# Reshaping a minibinder against an ant RGS domain-containing protein

The target was an RGS domain-containing protein from Myrmicinae ants, possibly just one domain of it.

Target sequence: MSLSNQMFKCDCIKTNNLTKDELNRITDDVNKALIDSKGNELFESYLSQFKFLDGLVSLRLYNTCSEILNEKQNRSSQSNLSEEALESLITKVKMIKKTIEEEDITAIDFHIMSDLNKALEAKNKEKLLGVLERIKEECQNSLRDLHQNFRCYVLKK

The starting 94-residue minibinder: MTFEEAAEEAIRIARRHGDRHARRIAGRLERDMAYAEREPEFADRFKRILIKVSRMLIEASDDPAVIARLRRLIPELERLAAEDPEVRAYLASR

Predicted starting complex, target first:
């Protein structure tokens, strides 16, 4: 008796509330999977279940950068960034730097980290947001390498 | 063997692993190695990342020869990383 029959007991990926058409659409490409909350949750579960741990921290970093960018983009349209808002941004970017260094996230090369350090030294809103955008993009690129297997797994059930 | 020689071997294994993810990582490691040679502040992190990637390759590989090469290489990388004065200075500052 093969232990392969026991693998069904460890499937943590839940697709039971989504149709095949919905799964197809939200996993069509890495960007669609990342921006849809159900796709993002499925991708995280996939990375966790298959122990792609560097990918998992990259996904979490992508989500953190995306949240900060969406928040600060909306507020910047008001034309007035207070000193408190800038200090909040600096604090969040410092935490992102710490996370990248502690988790040794492979998606983020040293060129980007050098620019992140320069943006923090300059305390410049535009440079900080620009580096966060680059970090977000590199996380997405890293996850693109994993996305095809994720999509195949989810669609085959 | 020097740390640079060990790093180049690990990168070569990653490139020859063959899948898209490994080849992207190998290219990043080449860029970071060049950067770490110019920017001492990244030297410790480069060493940690190289060891991490080497372990990731073992987990991803089904080729016993590749796994055996990496299992011999990783202890050398760890030993050589610990001999680096910058790594030792970092540990001493903690």
């Amino acid at each position: 008796m093969s232990l392969s029959n026991q693998m069904f007991k460890c499937d943590c990926i839940k697709t039971n509330n989504l149709t095949k058409d919905e799964l197809n659409r939200i996993t069509d490409d890495v960007n669609k999977a990342l921006i849809d909350s159900k796709g993002n949750e499925l991708f995280e579960s996939y990375l966790s279940q298959f122990k792609f741990l560097d990918g998992l921290v990259s996904l979490r970093l992508y989500n953190t950068c995306s949240e900060i960018l969406n928040e600060k983009q909306n507020r910047s349209s008001q034309s007035n960034l207070s000193e408190e808002a800038l200090e909040s941004l600096i604090t969040k970017v410092k935490m992102i730097k710490k996370t990248i260094e502690e988790e040794d996230i492979t998606a983020i090369d040293f060129h980007i980290m050098s620019d992140l350090n320069k943006a923090l030294e300059a305390k410049n809103k535009e440079k900080l947001l620009g580096v966060l955008e680059r970090i977000k993009e590199e996380c997405q690129n890293s996850l693109r390498d994993l996305h095809q297997n994720f999509r195949c797994y989810v669609l085959k059930k | 063997m020097t740390f640079e020689e060990a790093a180049e071997e690990a990168i070569r294994i990653a490139r020859r692993h063959g899948d898209r993810h490994a080849r992207r990582i190998a290219g990043r490691l080449e860029r970071d190695m060049a950067y770490a040679e110019r920017e001492p502040e990244f030297a410790d992190r480069f060493k940690r990342i190289l060891i991490k990637v080497s372990r990731m390759l073992i987990e991803a590989s089904d080729d016993p020869a590749v796994i055996a090469r990496l299992r011999r290489l990783i202890p050398e990388l760890e030993r050589l990383a610990a001999e680096d004065p910058e790594v030792r200075a970092y540990l001493a500052s903690r």

The target's site comprised an acidic loop from D104 to D109 and nearby helices carrying D54, F110, E138 and D145. The binder faced it with helices 2 and 3. All structures and binding effects described here were computed, not measured.

## Step 1: Y35→K

The prediction for Y35→K, in binder helix 2, was essentially unaltered binding. The tyrosine had rested against target F110, H111 and S114, hydrogen-bonding to S114, whereas lysine found no lasting partner. New hydrogen bonds from binder R20 and H21 may have compensated. Y35 stayed.

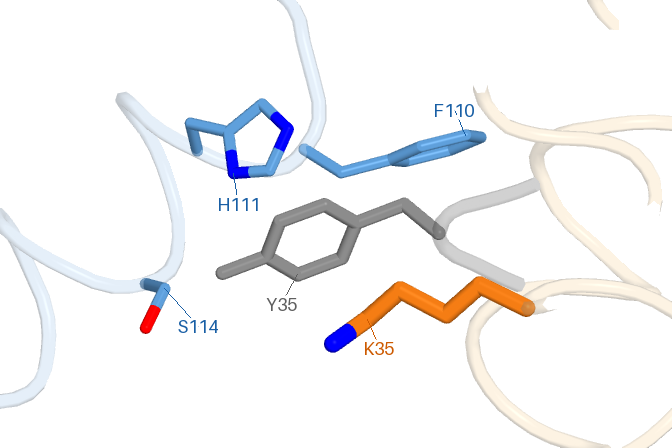
Y35→K, with the old side chain in gray, the new in orange, and target F110, H111 and S114 in blue. The close-ups each come from a single predicted structure, whose polar contacts are dashed; the text counts only contacts that most of the models share.

## Step 2: R20→H and D32→V

Versus the best design so far, the variant with R20→H and D32→V in helix 2 was predicted to bind far worse. Binder R20 had formed a salt bridge with target D145, while binder D32 had touched target D109 and hydrogen-bonded to the F110 backbone. Valine's side chain cannot make that bond, but no reliable complex emerged and the two effects could not be separated. Both were dropped.

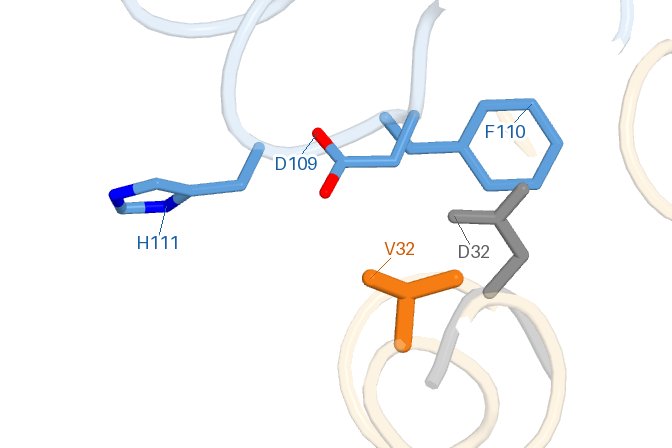
D32→V beside target D109, F110 and H111.

## Step 3: R31→W

Carrying R31→W in helix 2, the binder was expected to bind like the best design so far. A salt bridge to target D109 gave way to a glancing contact with target H111, suggesting that this charge pair contributed little on balance. R31 remained.

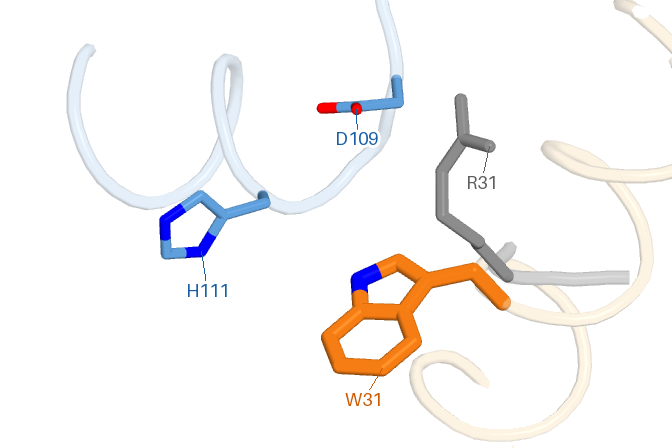
R31→W near target D109 and H111.

## Step 4: D32→E and I49→D

Together, D32→E and I49→D strongly disfavored predicted binding. Binder I49, in helix 3, had lain against target D104 and F110. Aspartate there would put negative charge beside an acid and remove nonpolar surface, while glutamate lengthened the side chain at binder position 32. With no dependable bound structure, the cause remained an inference. Neither was kept.

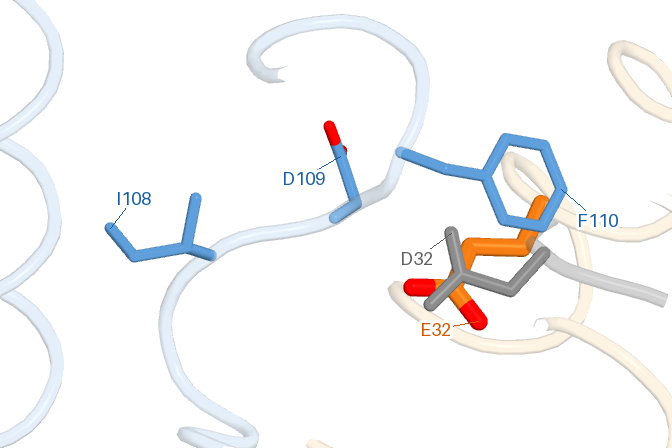
D32→E with target I108, D109 and F110.

## Step 5: F42→M

The computed binding outcome for F42→M in helix 3, against the best design so far, was a loss. Phenylalanine had spanned target F110, M113 and S114; methionine reached only F110, and binder I49 lost contact with that ring. Binder R28 and R45 gained hydrogen bonds to the target backbone, but these apparently could not replace broad aromatic packing. F42 stayed.

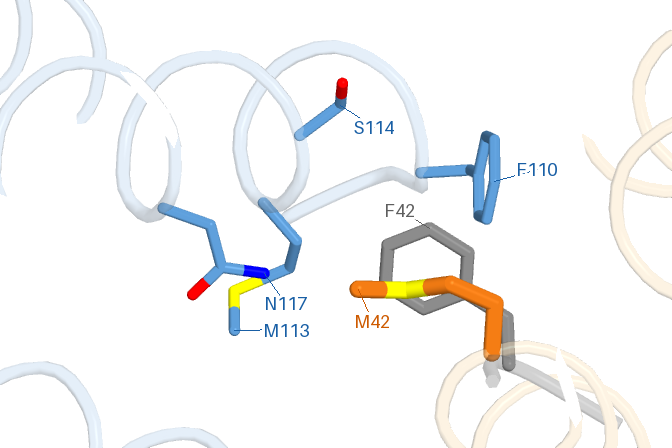
F42→M facing target F110, M113, S114 and N117.

## Step 6: D32→E and I49→L

Compared with the best design so far, the binder carrying D32→E and I49→L showed little change in predicted affinity. Glutamate preserved the hydrogen bond to the target F110 backbone, despite lying near the like-charged D109. Leucine only grazed target T106 and F110. This variant differed from that of step 4 only at binder position 49, implicating aspartate in the earlier loss. The pair was not adopted.

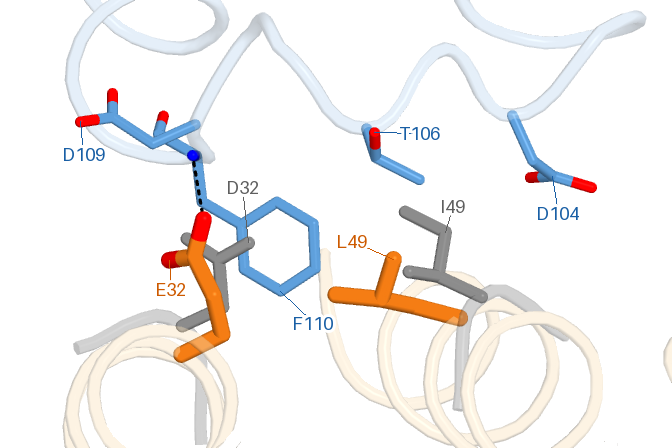
D32→E and I49→L among target D104, T106, D109 and F110.

## Step 7: D32→T

Modelling of D32→T indicated greatly impaired binding. The binder could no longer be placed on the target with confidence. Aspartate and glutamate had both bonded to the target F110 backbone, so this position probably needed a carboxylate, which neither threonine nor valine offers. Both also branch near the backbone, which suits helices poorly. D32 was retained.

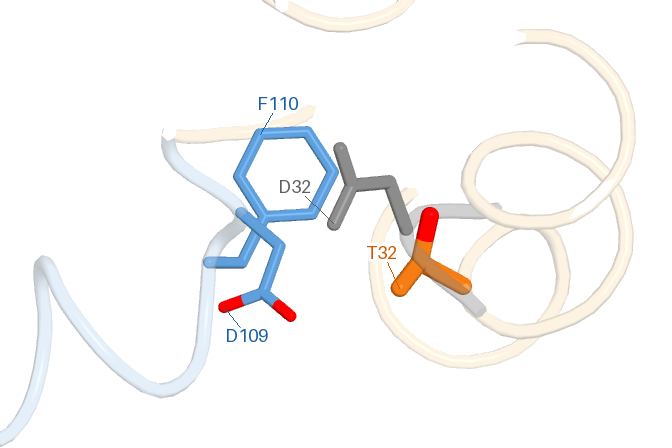
D32→T next to target D109 and F110.

## Step 8: F42→Q and R45→A

Versus the best design so far, the variant with F42→Q and R45→A in helix 3 was predicted to bind far worse. Binder R45 had contacted target I100, E101 and F110 and formed a salt bridge with D104. Alanine lacks that reach and charge, and glutamine lacks the ring of binder F42. Either could have mattered, and no trustworthy complex was available to inspect. Both were discarded.

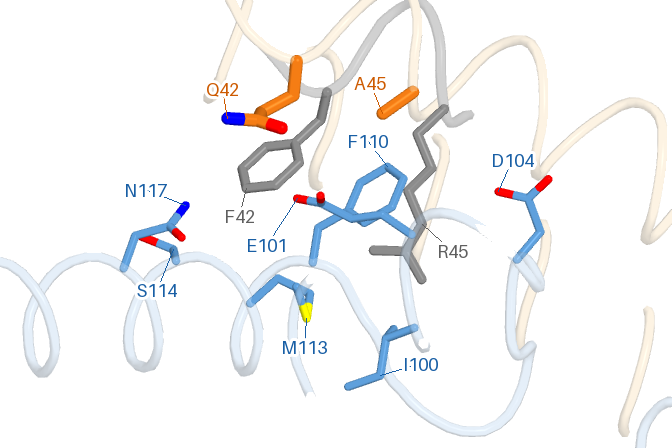
R45→A and F42→Q, laid onto the earlier design's pose, near target E101, D104, F110 and M113.

## Step 9: R20→K

Carrying R20→K, the binder was expected to bind about as well as the best design so far. Lysine kept the positive charge but lost the salt bridge to target D145, while binder R28 gained a hydrogen bond to the target A107 backbone. The bridge therefore seemed dispensable, though R20 stayed.

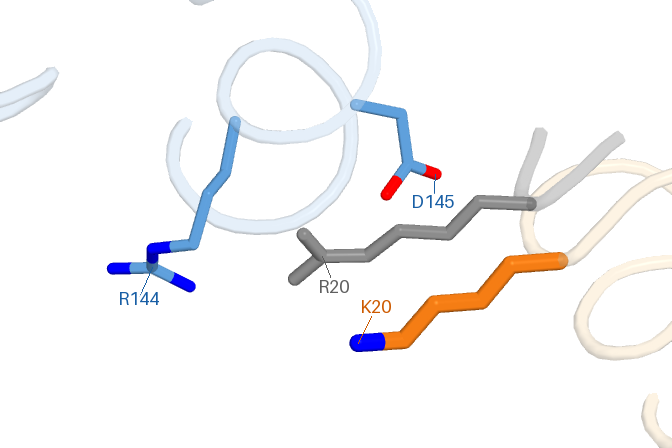
R20→K beside target R144 and D145.

## Step 10: R31→Y and R45→K

Within the binding region, R31→Y and R45→K together disfavored modelled binding. Tyrosine leaned on target H111 instead of pairing with D109. Lysine still reached target D104 and F110 and bonded to the I100 backbone, but no longer packed against I100 or E101. Binder I49 also lost target F110. Since position 31 had tolerated tryptophan, lysine was the likelier cause, though it was not tested alone. Neither was kept.

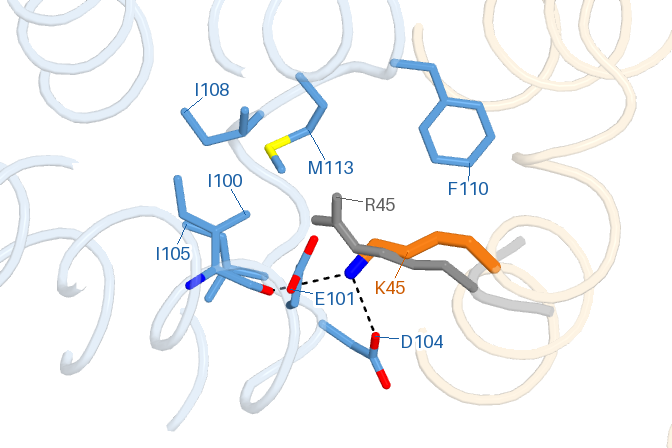
R45→K with target I100, E101, D104 and F110.

## Step 11: R28→I and E37→L

The predicted binding outcome for R28→I and E37→L in helix 2, against the best design so far, was a gain. Binder R28 had hydrogen-bonded to the backbone of target T106 and I108; isoleucine instead nestled against target A107 and D109. A compact nonpolar side chain may have cost less to bury than a flexible, charged one. Binder position 37 made no persistent target contact before or after, but leucine could have stabilized the helix, so neither replacement earned sole credit. Both were carried forward.

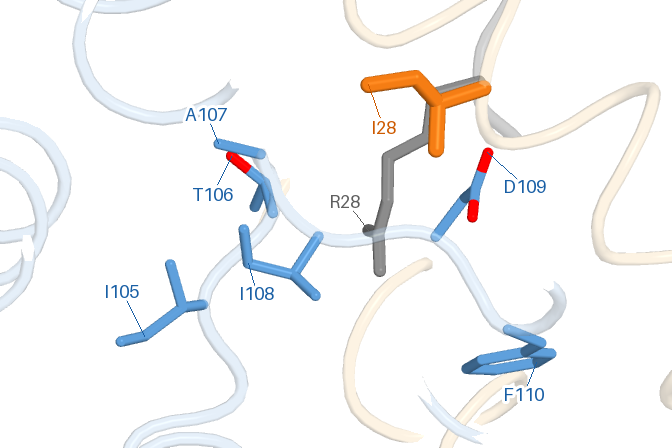
R28→I along target residues I105 to F110.

## Step 12: H21→F

Compared with the best design so far, the binder carrying H21→F in helix 2 showed a large loss of predicted affinity. Histidine had fitted against target D145 and L146, whereas phenylalanine only brushed T106 and D145. Binder I49 and K52 also lost contacts, suggesting that the larger, nonpolar ring disturbed how both helices sat. H21 stayed.

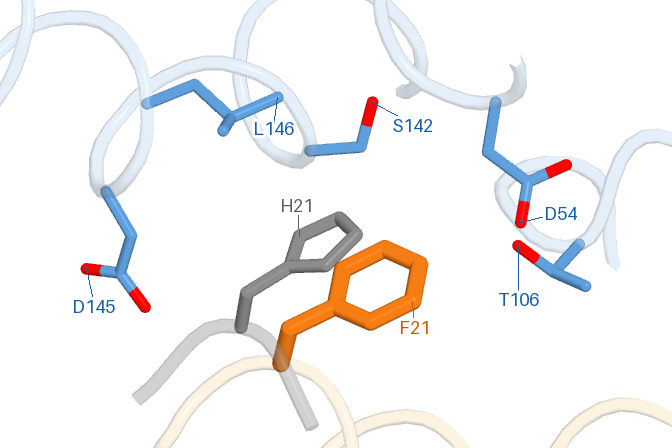
H21→F near target T106, S142, D145 and L146.

## Step 13: R45→Y and E59→R

The prediction for R45→Y and E59→R in helix 3 was severely impaired binding. Tyrosine kept contact with target F110 and bonded to the I105 backbone, but gave up E101 and the D104 salt bridge. Binder position 59 had no stable target partner either way. Losing positive charge beside the acidic loop was a plausible cause, although the charge reversal at 59 could have contributed. Both were dropped.

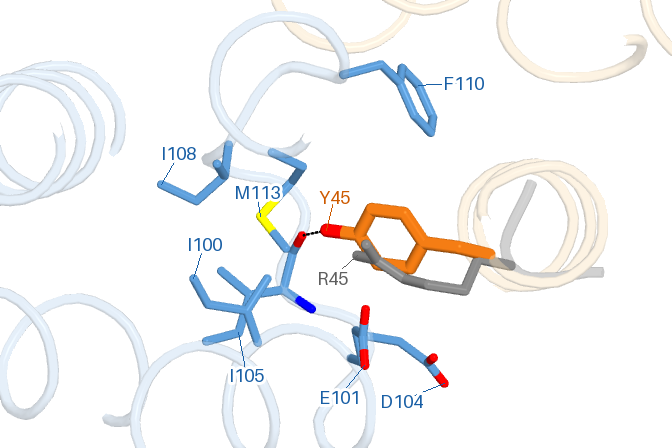
R45→Y among target E101, D104, I105 and F110.

## Step 14: E41→Q and F46→W

In helix 3, E41→Q and F46→W strongly disfavored computed binding. Binder F46 had touched target F110, but tryptophan held no steady contact, and binder F42 lost target M113. Neither residue at binder position 41 steadily engaged the target. The bulkier ring may have fitted poorly, though its effect was not isolated. Neither was adopted.

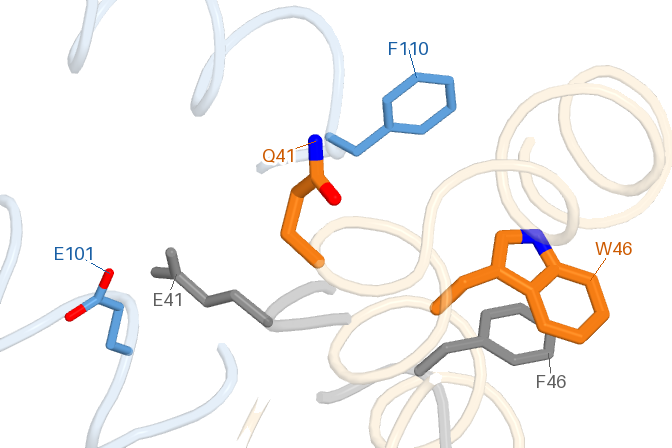
F46→W and E41→Q with target E101 and F110.

## Step 15: I49→L

The modelled binding outcome for I49→L, against the best design so far, was a gain. Leucine kept isoleucine's contacts with target D104 and F110 and added T106, probably because its different branching fitted the loop better. In step 6 it had accompanied binder E32 and R28 without a net benefit, so its value may have depended on its neighbors. L49 was carried forward.

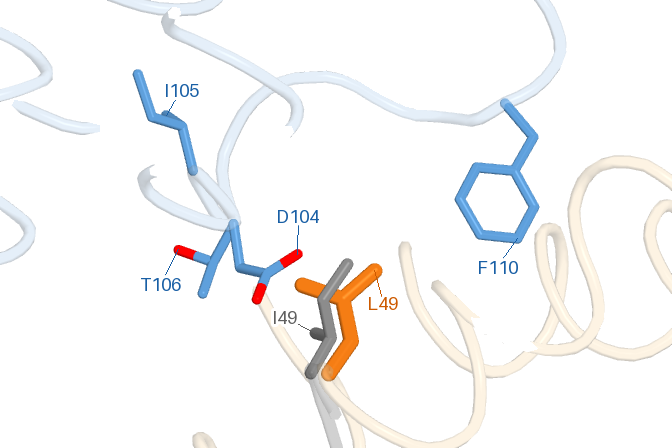
I49→L beside target D104, I105, T106 and F110.

## Step 16: R24→L and R45→Y

Compared with the best design so far, the binder carrying R24→L and R45→Y showed a large loss of predicted affinity. Binder R24, in helix 2, had paired with target E138 and touched N141, while binder R45 had paired with target D104. Removing two salt bridges might explain why no convincing complex emerged, but the share of each replacement was unknown. Both were discarded.

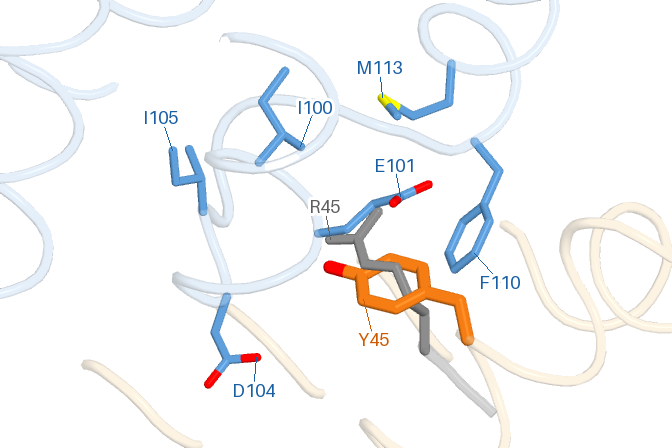
R45→Y near target I100, E101, D104 and F110.

## The resulting design

The best design overall carried R28→I, E37→L and I49→L. Its interface was confidently modelled, and it was predicted to bind far better than the start.

Final sequence: MTFEEAAEEAIRIARRHGDRHARRIAGILERDMAYALREPEFADRFKRLLIKVSRMLIEASDDPAVIARLRRLIPELERLAAEDPEVRAYLASR

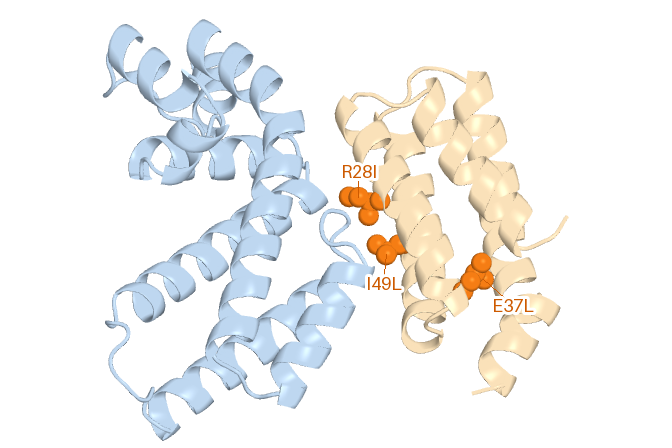
The final complex, with the target in pale blue, the binder in pale orange and the side chains that differ from the start as orange spheres.

## What this target wants from a binder

The predictions favored closely fitted nonpolar side chains around target F110: phenylalanine at binder positions 42 and 46, and leucine at 49. They also favored a carboxylate at binder position 32 for the target F110 backbone, arginine at 45 for target D104, and histidine over phenylalanine at 21. Isoleucine at 28 and leucine at 37 were favored as a pair. Binder positions 20, 31 and 35 each tolerated a replacement.

The predictions argued against threonine or valine at binder position 32, an acid at 49 and loss of the ring at 42. They also discouraged enlarging the ring at 46 or removing the arginines at 24 and 45, although that evidence came only from paired replacements.